The target is a DUF2188 domain-containing protein from Bradyrhizobium sediminis.

Target sequence: MSIRRDTWYVAFRHPNGLPEAYARASRTFATELEAKQFAAERLVDGCDDVTAGTLNPHQPKRIIGSSQLPRWLGIDK

Starting nanobody, numbered sequentially rather than by an antibody scheme: QVQLQESGGGLVQAGGSLRLSCAASGSIEWATILTWYRQAPGKQREWVATMRTTGPPSYASSVEGRFTLSRDNAKNTVYLQMNSLKPEDTAVYYCNLRQVRGDYWGQGTQVTVSS

A model of the two together, with the target as the first chain:
Amino acid sequence: MSIRRDTWYVAFRHPNGLPEAYARASRTFATELEAKQFAAERLVDGCDDVTAGTLNPHQPKRIIGSSQLPRWLGIDK
Amino acid sequence: QVQLQESGGGLVQAGGSLRLSCAASGSIEWATILTWYRQAPGKQREWVATMRTTGPPSYASSVEGRFTLSRDNAKNTVYLQMNSLKPEDTAVYYCNLRQVRGDYWGQGTQVTVSS
């Protein structure tokens, strides 16, 4: 049983051409590392509009937009 | 750039085993998806198995239970252990690596299963 509080989220949209392409989805995680791993795999799968950020009570608050994701993930050249 | 090299193919009797390797070198990102495909003469390329950075590997129904993926992260190599081989497994096997900044293919390795 986990009593950990999820304090990170990743939101995304499935790639065009999939049956679910029009629905935005999200997952939450207890740690930044877990969120990074999930977000990176969404990018590799070709998901659109991948974003991430923090949920209460995490501090500092962070919002990572799609354009900042490569830098946040450390895959920015 | 990423370079992929498949190896481990060969001729084997039906019921035998082979282990294929896909060794990756170059600018490998930490999040990748590595997929094995195969193509027999006169047939379309067929998905075989996929190794993701997170989550369990997945397999085509035709090979599930007989083929197993594993990984050696220190060597940037993914292995496909092929057991209980059948003549219908005869094909050129290709590895594909997808990462955020690229989609790469190896040259293929021939697997021939004789009856």

All structures and binding outcomes here are computational predictions, and none has been measured.

Trial 1 makes T32N and R101E, and the complex is predicted to show impaired binding. In the starting baseline, the binder's T32 in CDR1 grazes target E41 and V44, while R101 in CDR3 hydrogen-bonds to the backbone of target I75 and lies against K77. The variant has no reliable docked position. Reversing a charge beside an acidic surface may hurt, but neither mutation is tested alone.

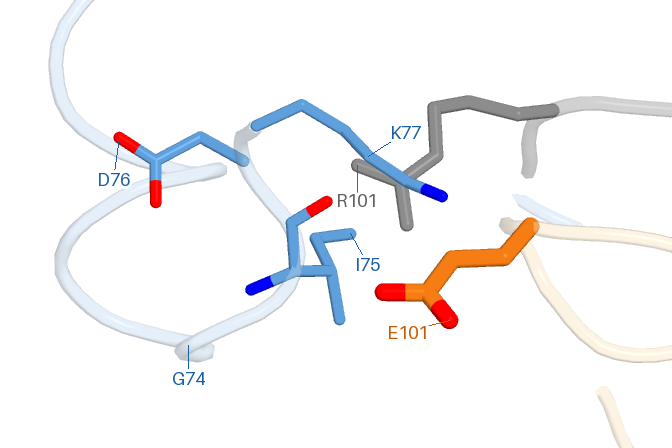
R101E near target I75, D76 and K77, with the old side chain gray, the new one orange and target residues blue. Throughout, dashed lines are the polar contacts of just the one model drawn; the description keeps to bonds found in a majority of the models.

For the W30S and G55A variant in trial 2, predicted binding stays about the same, and the baseline stands. The CDR1 tryptophan covers target K36, Q37, A40 and L73 and hydrogen-bonds to the L73 backbone. Serine keeps none of this, and position 55 in CDR2 has no lasting contact either way. Binder I33 and R52 gain contact with target E41, which may compensate.

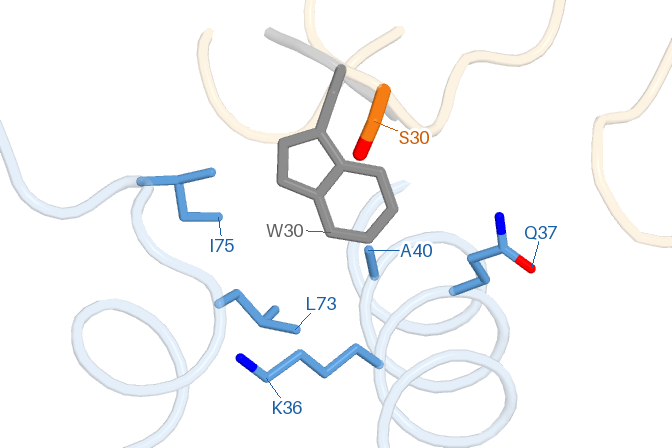
W30S beside target K36, Q37, A40 and L73.

Trial 3 puts T53N, T54S and R98V on the binder: predicted binding is down against the baseline. Both CDR2 threonines hydrogen-bond to target E41 through their backbones, T54 adds a side-chain bond and touches target Q37, and R98 in CDR3 rests on target V44. The variant cannot be placed with confidence. A disturbed hold on E41 is one possible cause.

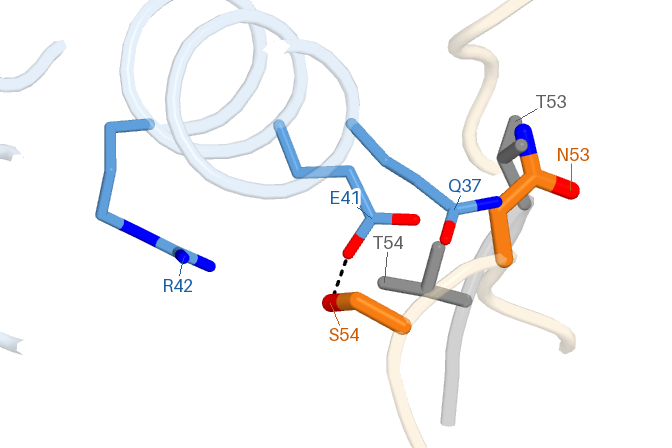
T53N and T54S near target Q37, E41 and R42.

With I33R, T53N and R101A in trial 4, predicted binding weakens sharply. No dependable complex emerges. The baseline's I33 in CDR1 makes a hydrophobic contact with target V44, a role that a long, charged arginine may fill poorly. However, T53N again alters a partner of target E41, and alanine cannot reach the target I75 backbone as R101 does.

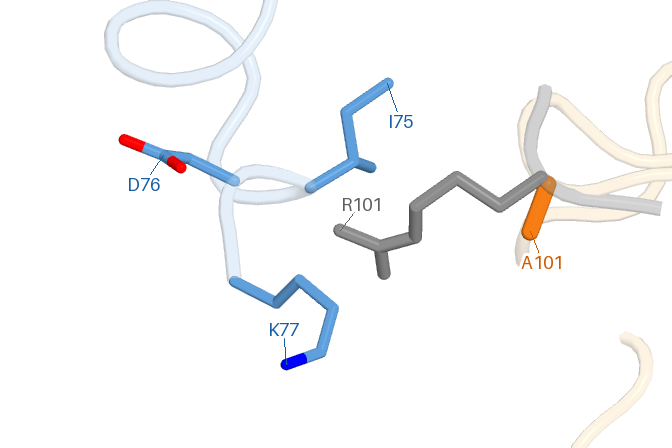
R101A, overlaid on the baseline pose, near target I75, D76 and K77.

Following R52H, Q99Y and V100Y in trial 5, the complex is expected to show greatly impaired binding. In the baseline, R52 in CDR2 forms a salt bridge with target D45 despite the like charge of target R42 nearby. In CDR3, Q99 skims target V44, and V100 meets target L43 and I75. The variant's placement is uncertain. Histidine, shorter and mostly neutral, probably cannot sustain the bridge, though the tyrosines may also contribute.

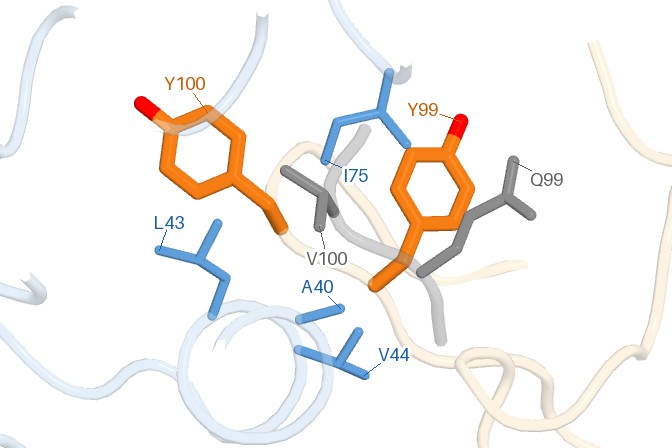
Q99Y and V100Y, overlaid on the baseline pose, near target L43, V44 and I75.

For the A31V, L34W and V100Y variant in trial 6, predicted binding improves, making it the new baseline. In CDR1, A31 touches only target A40, whereas valine also reaches E41, V44 and I75. Y100 keeps target L43 and I75 and adds P70, and binder W30 picks up I75. Position 34 stays out of contact. Fuller coverage of this largely nonpolar patch plausibly explains the gain, though no single mutation can claim it. V100Y alone now seems an unlikely explanation for trial 5.

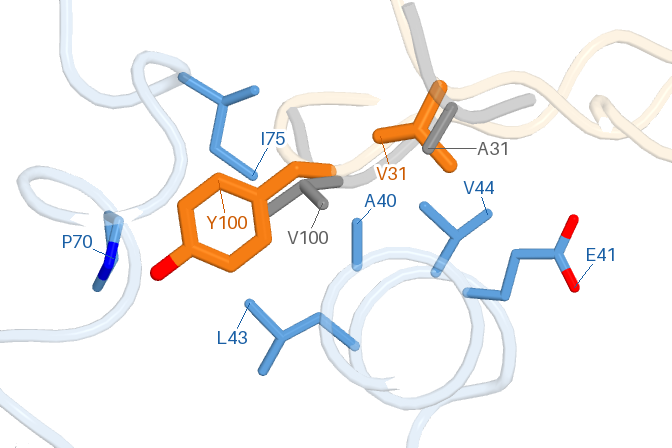
A31V and V100Y among target A40, L43, V44, P70 and I75.

Trial 7 puts E29M alone on the binder: predicted binding is up, and the mutation is carried forward. In the current baseline, this CDR1 glutamate only brushes target I75, whereas methionine settles against it. A flexible, nonpolar side chain likely suits isoleucine better than a carboxylate does, and shedding negative charge may also help.

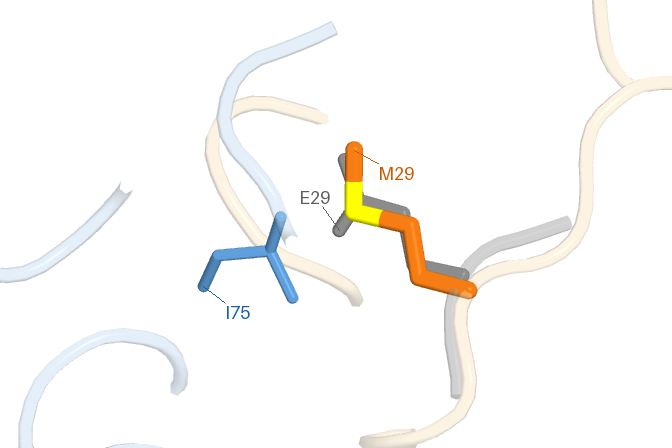
E29M beside target I75.

With W30P in trial 8, predicted binding weakens. Proline gives up the tryptophan's contacts with target Q37, A40 and I75 and its bond to the L73 backbone. Binder V31 also loses target V44, and Y100 loses target P70. Since serine was tolerated here in trial 2, albeit in another background, proline's constraint on the CDR1 backbone may matter more than the missing indole.

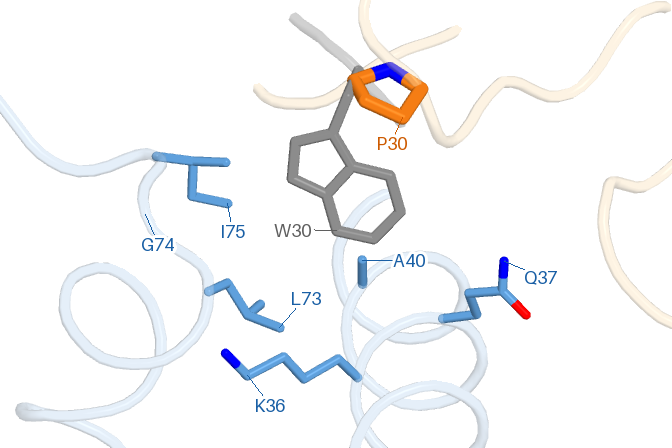
W30P near target Q37, A40, L73 and I75.

Following W30K and R52K in trial 9, the modelled complex shows severely impaired binding. The variant finds no convincing pose. Lysine preserves the charge of R52 but lacks the reach and broad guanidinium group that may be needed to pair with target D45. The other lysine brings a charge to where W30 covered target A40 and I75, so either mutation could be responsible.

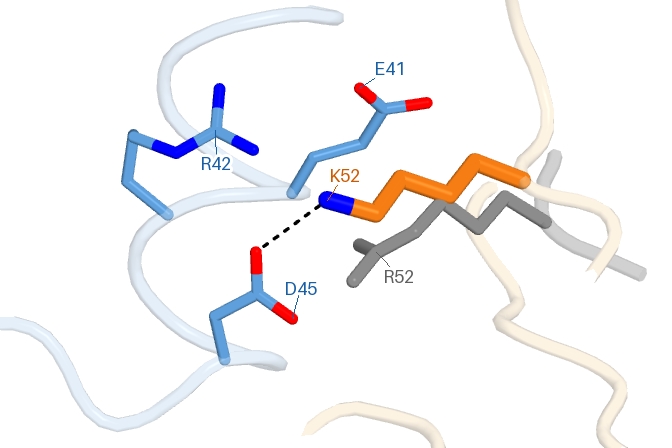
R52K near target E41, R42 and D45.

For the W30A, T53I and Y100I variant in trial 10, predicted binding deteriorates. A30 has no lasting contact, and I100 holds target L43 and I75 but not P70. Binder M29 and V31 lose target I75 and V44, respectively. In CDR2, I53 keeps the backbone bond to target E41 and adds Q37, while T54 gains contact with target F38 and E41. The losses around the nonpolar patch may outweigh these gains.

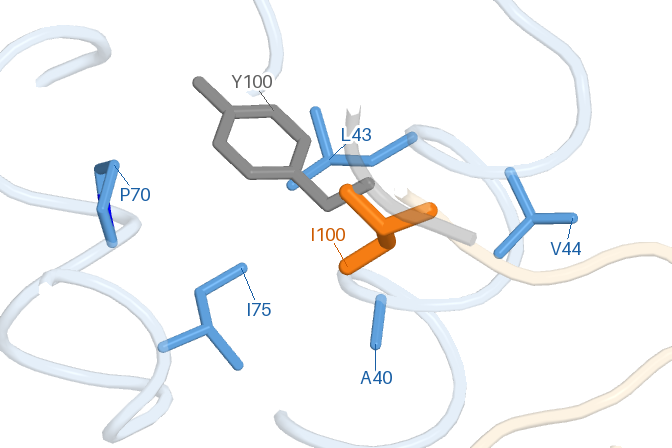
Y100I among target L43, V44, P70 and I75.

Trial 11 puts W30S, T32V and T53I on the binder: predicted binding is up, and this becomes the baseline. Neither S30 nor V32 steadily touches the target, and I53 again adds target Q37 to its E41 backbone bond. Binder V31, I33 and T54 gain target Q37, E41 and F38, respectively, while M29 loses I75, V31 loses V44 and T54 loses Q37. The grip seems to shift toward the helix carrying E41. Trial 10 shares much of this shift, so the difference could lie in keeping Y100, in V32, or in serine rather than alanine at 30.

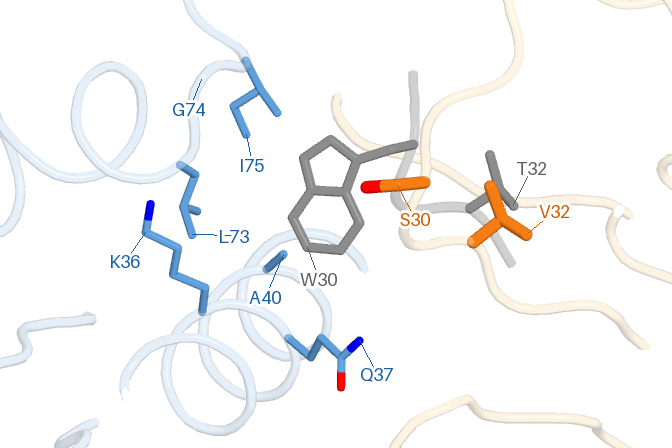
W30S and T32V near target Q37, A40, L73 and I75.

With V32T and I53V in trial 12, predicted binding holds roughly steady, so neither is kept. Position 32 remains out of contact. V53 matches the isoleucine's contact with target Q37 and its backbone bond to E41, and binder T54 regains Q37. The smaller branched side chain appears sufficient here.

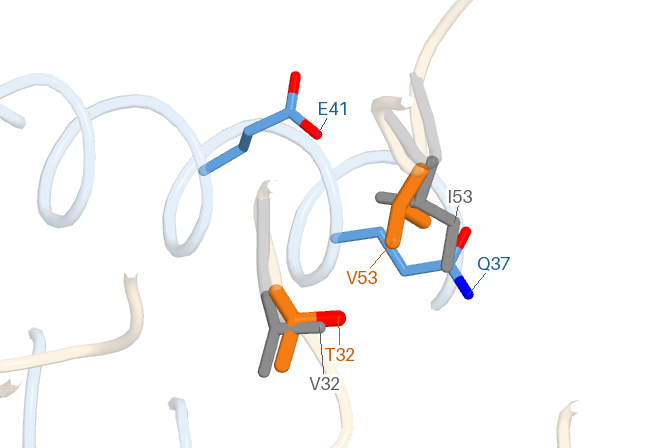
I53V and V32T near target Q37 and E41.

Following I53V and G55A in trial 13, the complex is predicted to show improved binding, and both mutations join the baseline. V53 keeps the same target partners, T54 again recovers target Q37, and A55, like the glycine, makes no lasting contact. These changes mirror trial 12, so contacts do not explain the gain. Alanine might stiffen CDR2, or retaining V32 might matter.

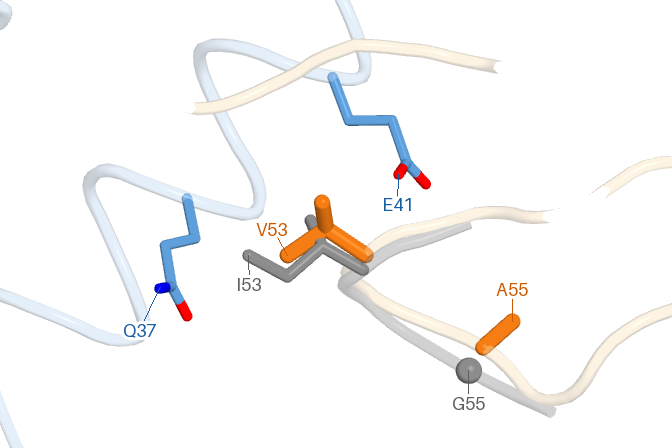
I53V and G55A near target Q37 and E41.

For the R98A and R101L variant in trial 14, binding probably persists about unchanged, and the baseline stays. R98 lies against target V44 and hydrogen-bonds to its backbone, whereas alanine hardly reaches it. R101 no longer has a steady partner in this baseline, and leucine finds none. Both CDR3 arginines appear dispensable at this stage.

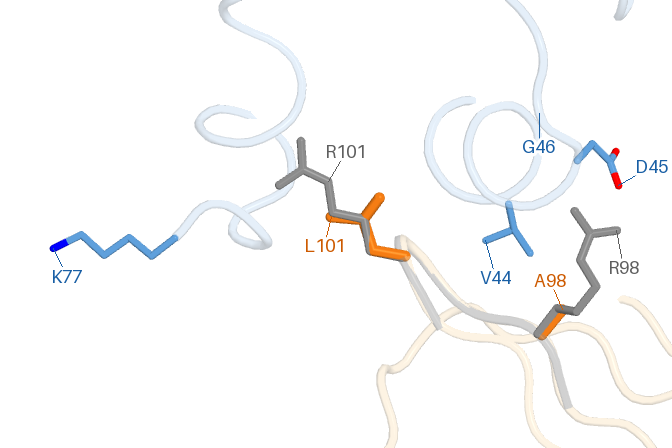
R98A and R101L near target V44, D45 and K77.

Trial 15 puts Q99I alone on the binder: predicted binding is far below the baseline. Both glutamine and isoleucine only graze target V44, so contacts do not account for the drop. A branched, nonpolar residue may alter the shape of CDR3 next to Y100, which also makes Q99Y a suspect in trial 5.

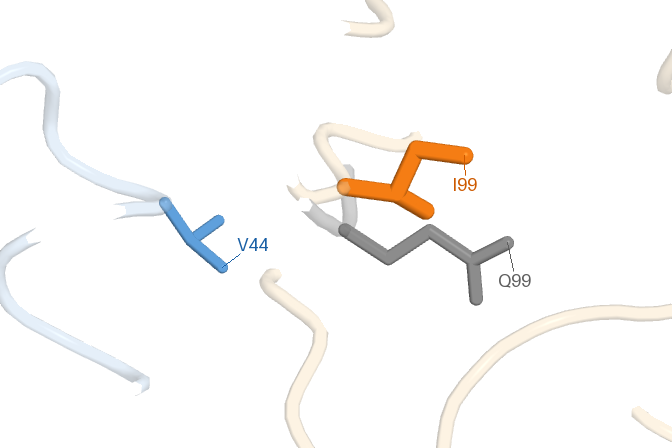
Q99I beside target V44.

With I33H, R52H and T54I in trial 16, predicted binding weakens drastically. In the baseline, I33 touches target E41 and V44, R52 forms salt bridges with target E41 and D45, and T54 hydrogen-bonds to E41 while lying against target Q37 and F38. No trustworthy pose remains. The mutations remove a hydrophobic side chain, a positive charge and a hydroxyl around E41 at once, and their effects cannot be separated.

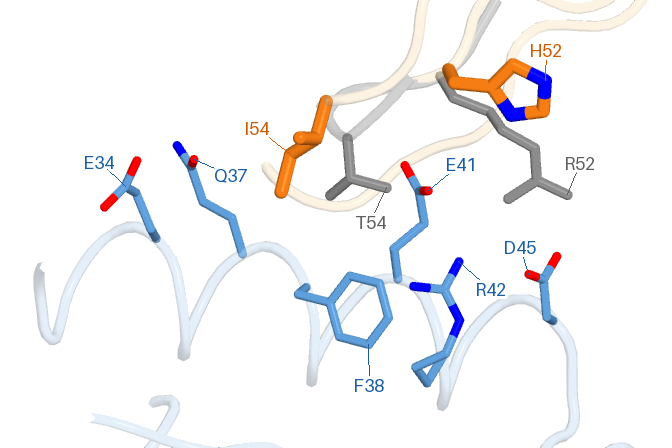
R52H and T54I, overlaid on the baseline pose, near target Q37, F38, E41 and D45.

The best design overall comes from trial 13 and carries E29M, W30S, A31V, T32V, L34W, T53V, G55A and V100Y. It is predicted to bind far better than the start, with a confidently modelled interface.

Final sequence: QVQLQESGGGLVQAGGSLRLSCAASGSIMSVVIWTWYRQAPGKQREWVATMRVTAPPSYASSVEGRFTLSRDNAKNTVYLQMNSLKPEDTAVYYCNLRQYRGDYWGQGTQVTVSS

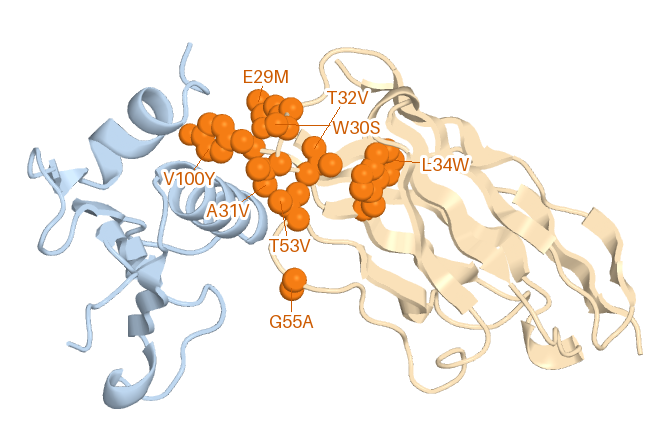
The final complex, with the target pale blue, the binder pale orange and side chains that differ from the start as orange spheres.

The predictions favor a binder centered on the target's helical stretch from Q37 to D45, especially E41. CDR2 supplies the polar core: arginine at 52 pairs with target E41 and D45, threonine at 54 offers E41 a hydroxyl, and the backbones of 53 and 54 also bond to it. Around this core, branched nonpolar residues are favored, with V31 on target Q37, A40 and E41, I33 on E41 and V44, and valine or isoleucine at 53 on Q37. Tyrosine at 100 covers target L43 and I75. Methionine is preferred to glutamate at 29, although its contact with I75 does not last. The large side chains at 30, 98 and 101 appear replaceable in suitable backgrounds.

The clearest mutations to avoid are W30P and Q99I, each predicted to weaken binding on its own. Replacing I33, R52 or T54, or placing asparagine at 53, always accompanies a predicted loss, but only in combination with other mutations, so those warnings are less certain.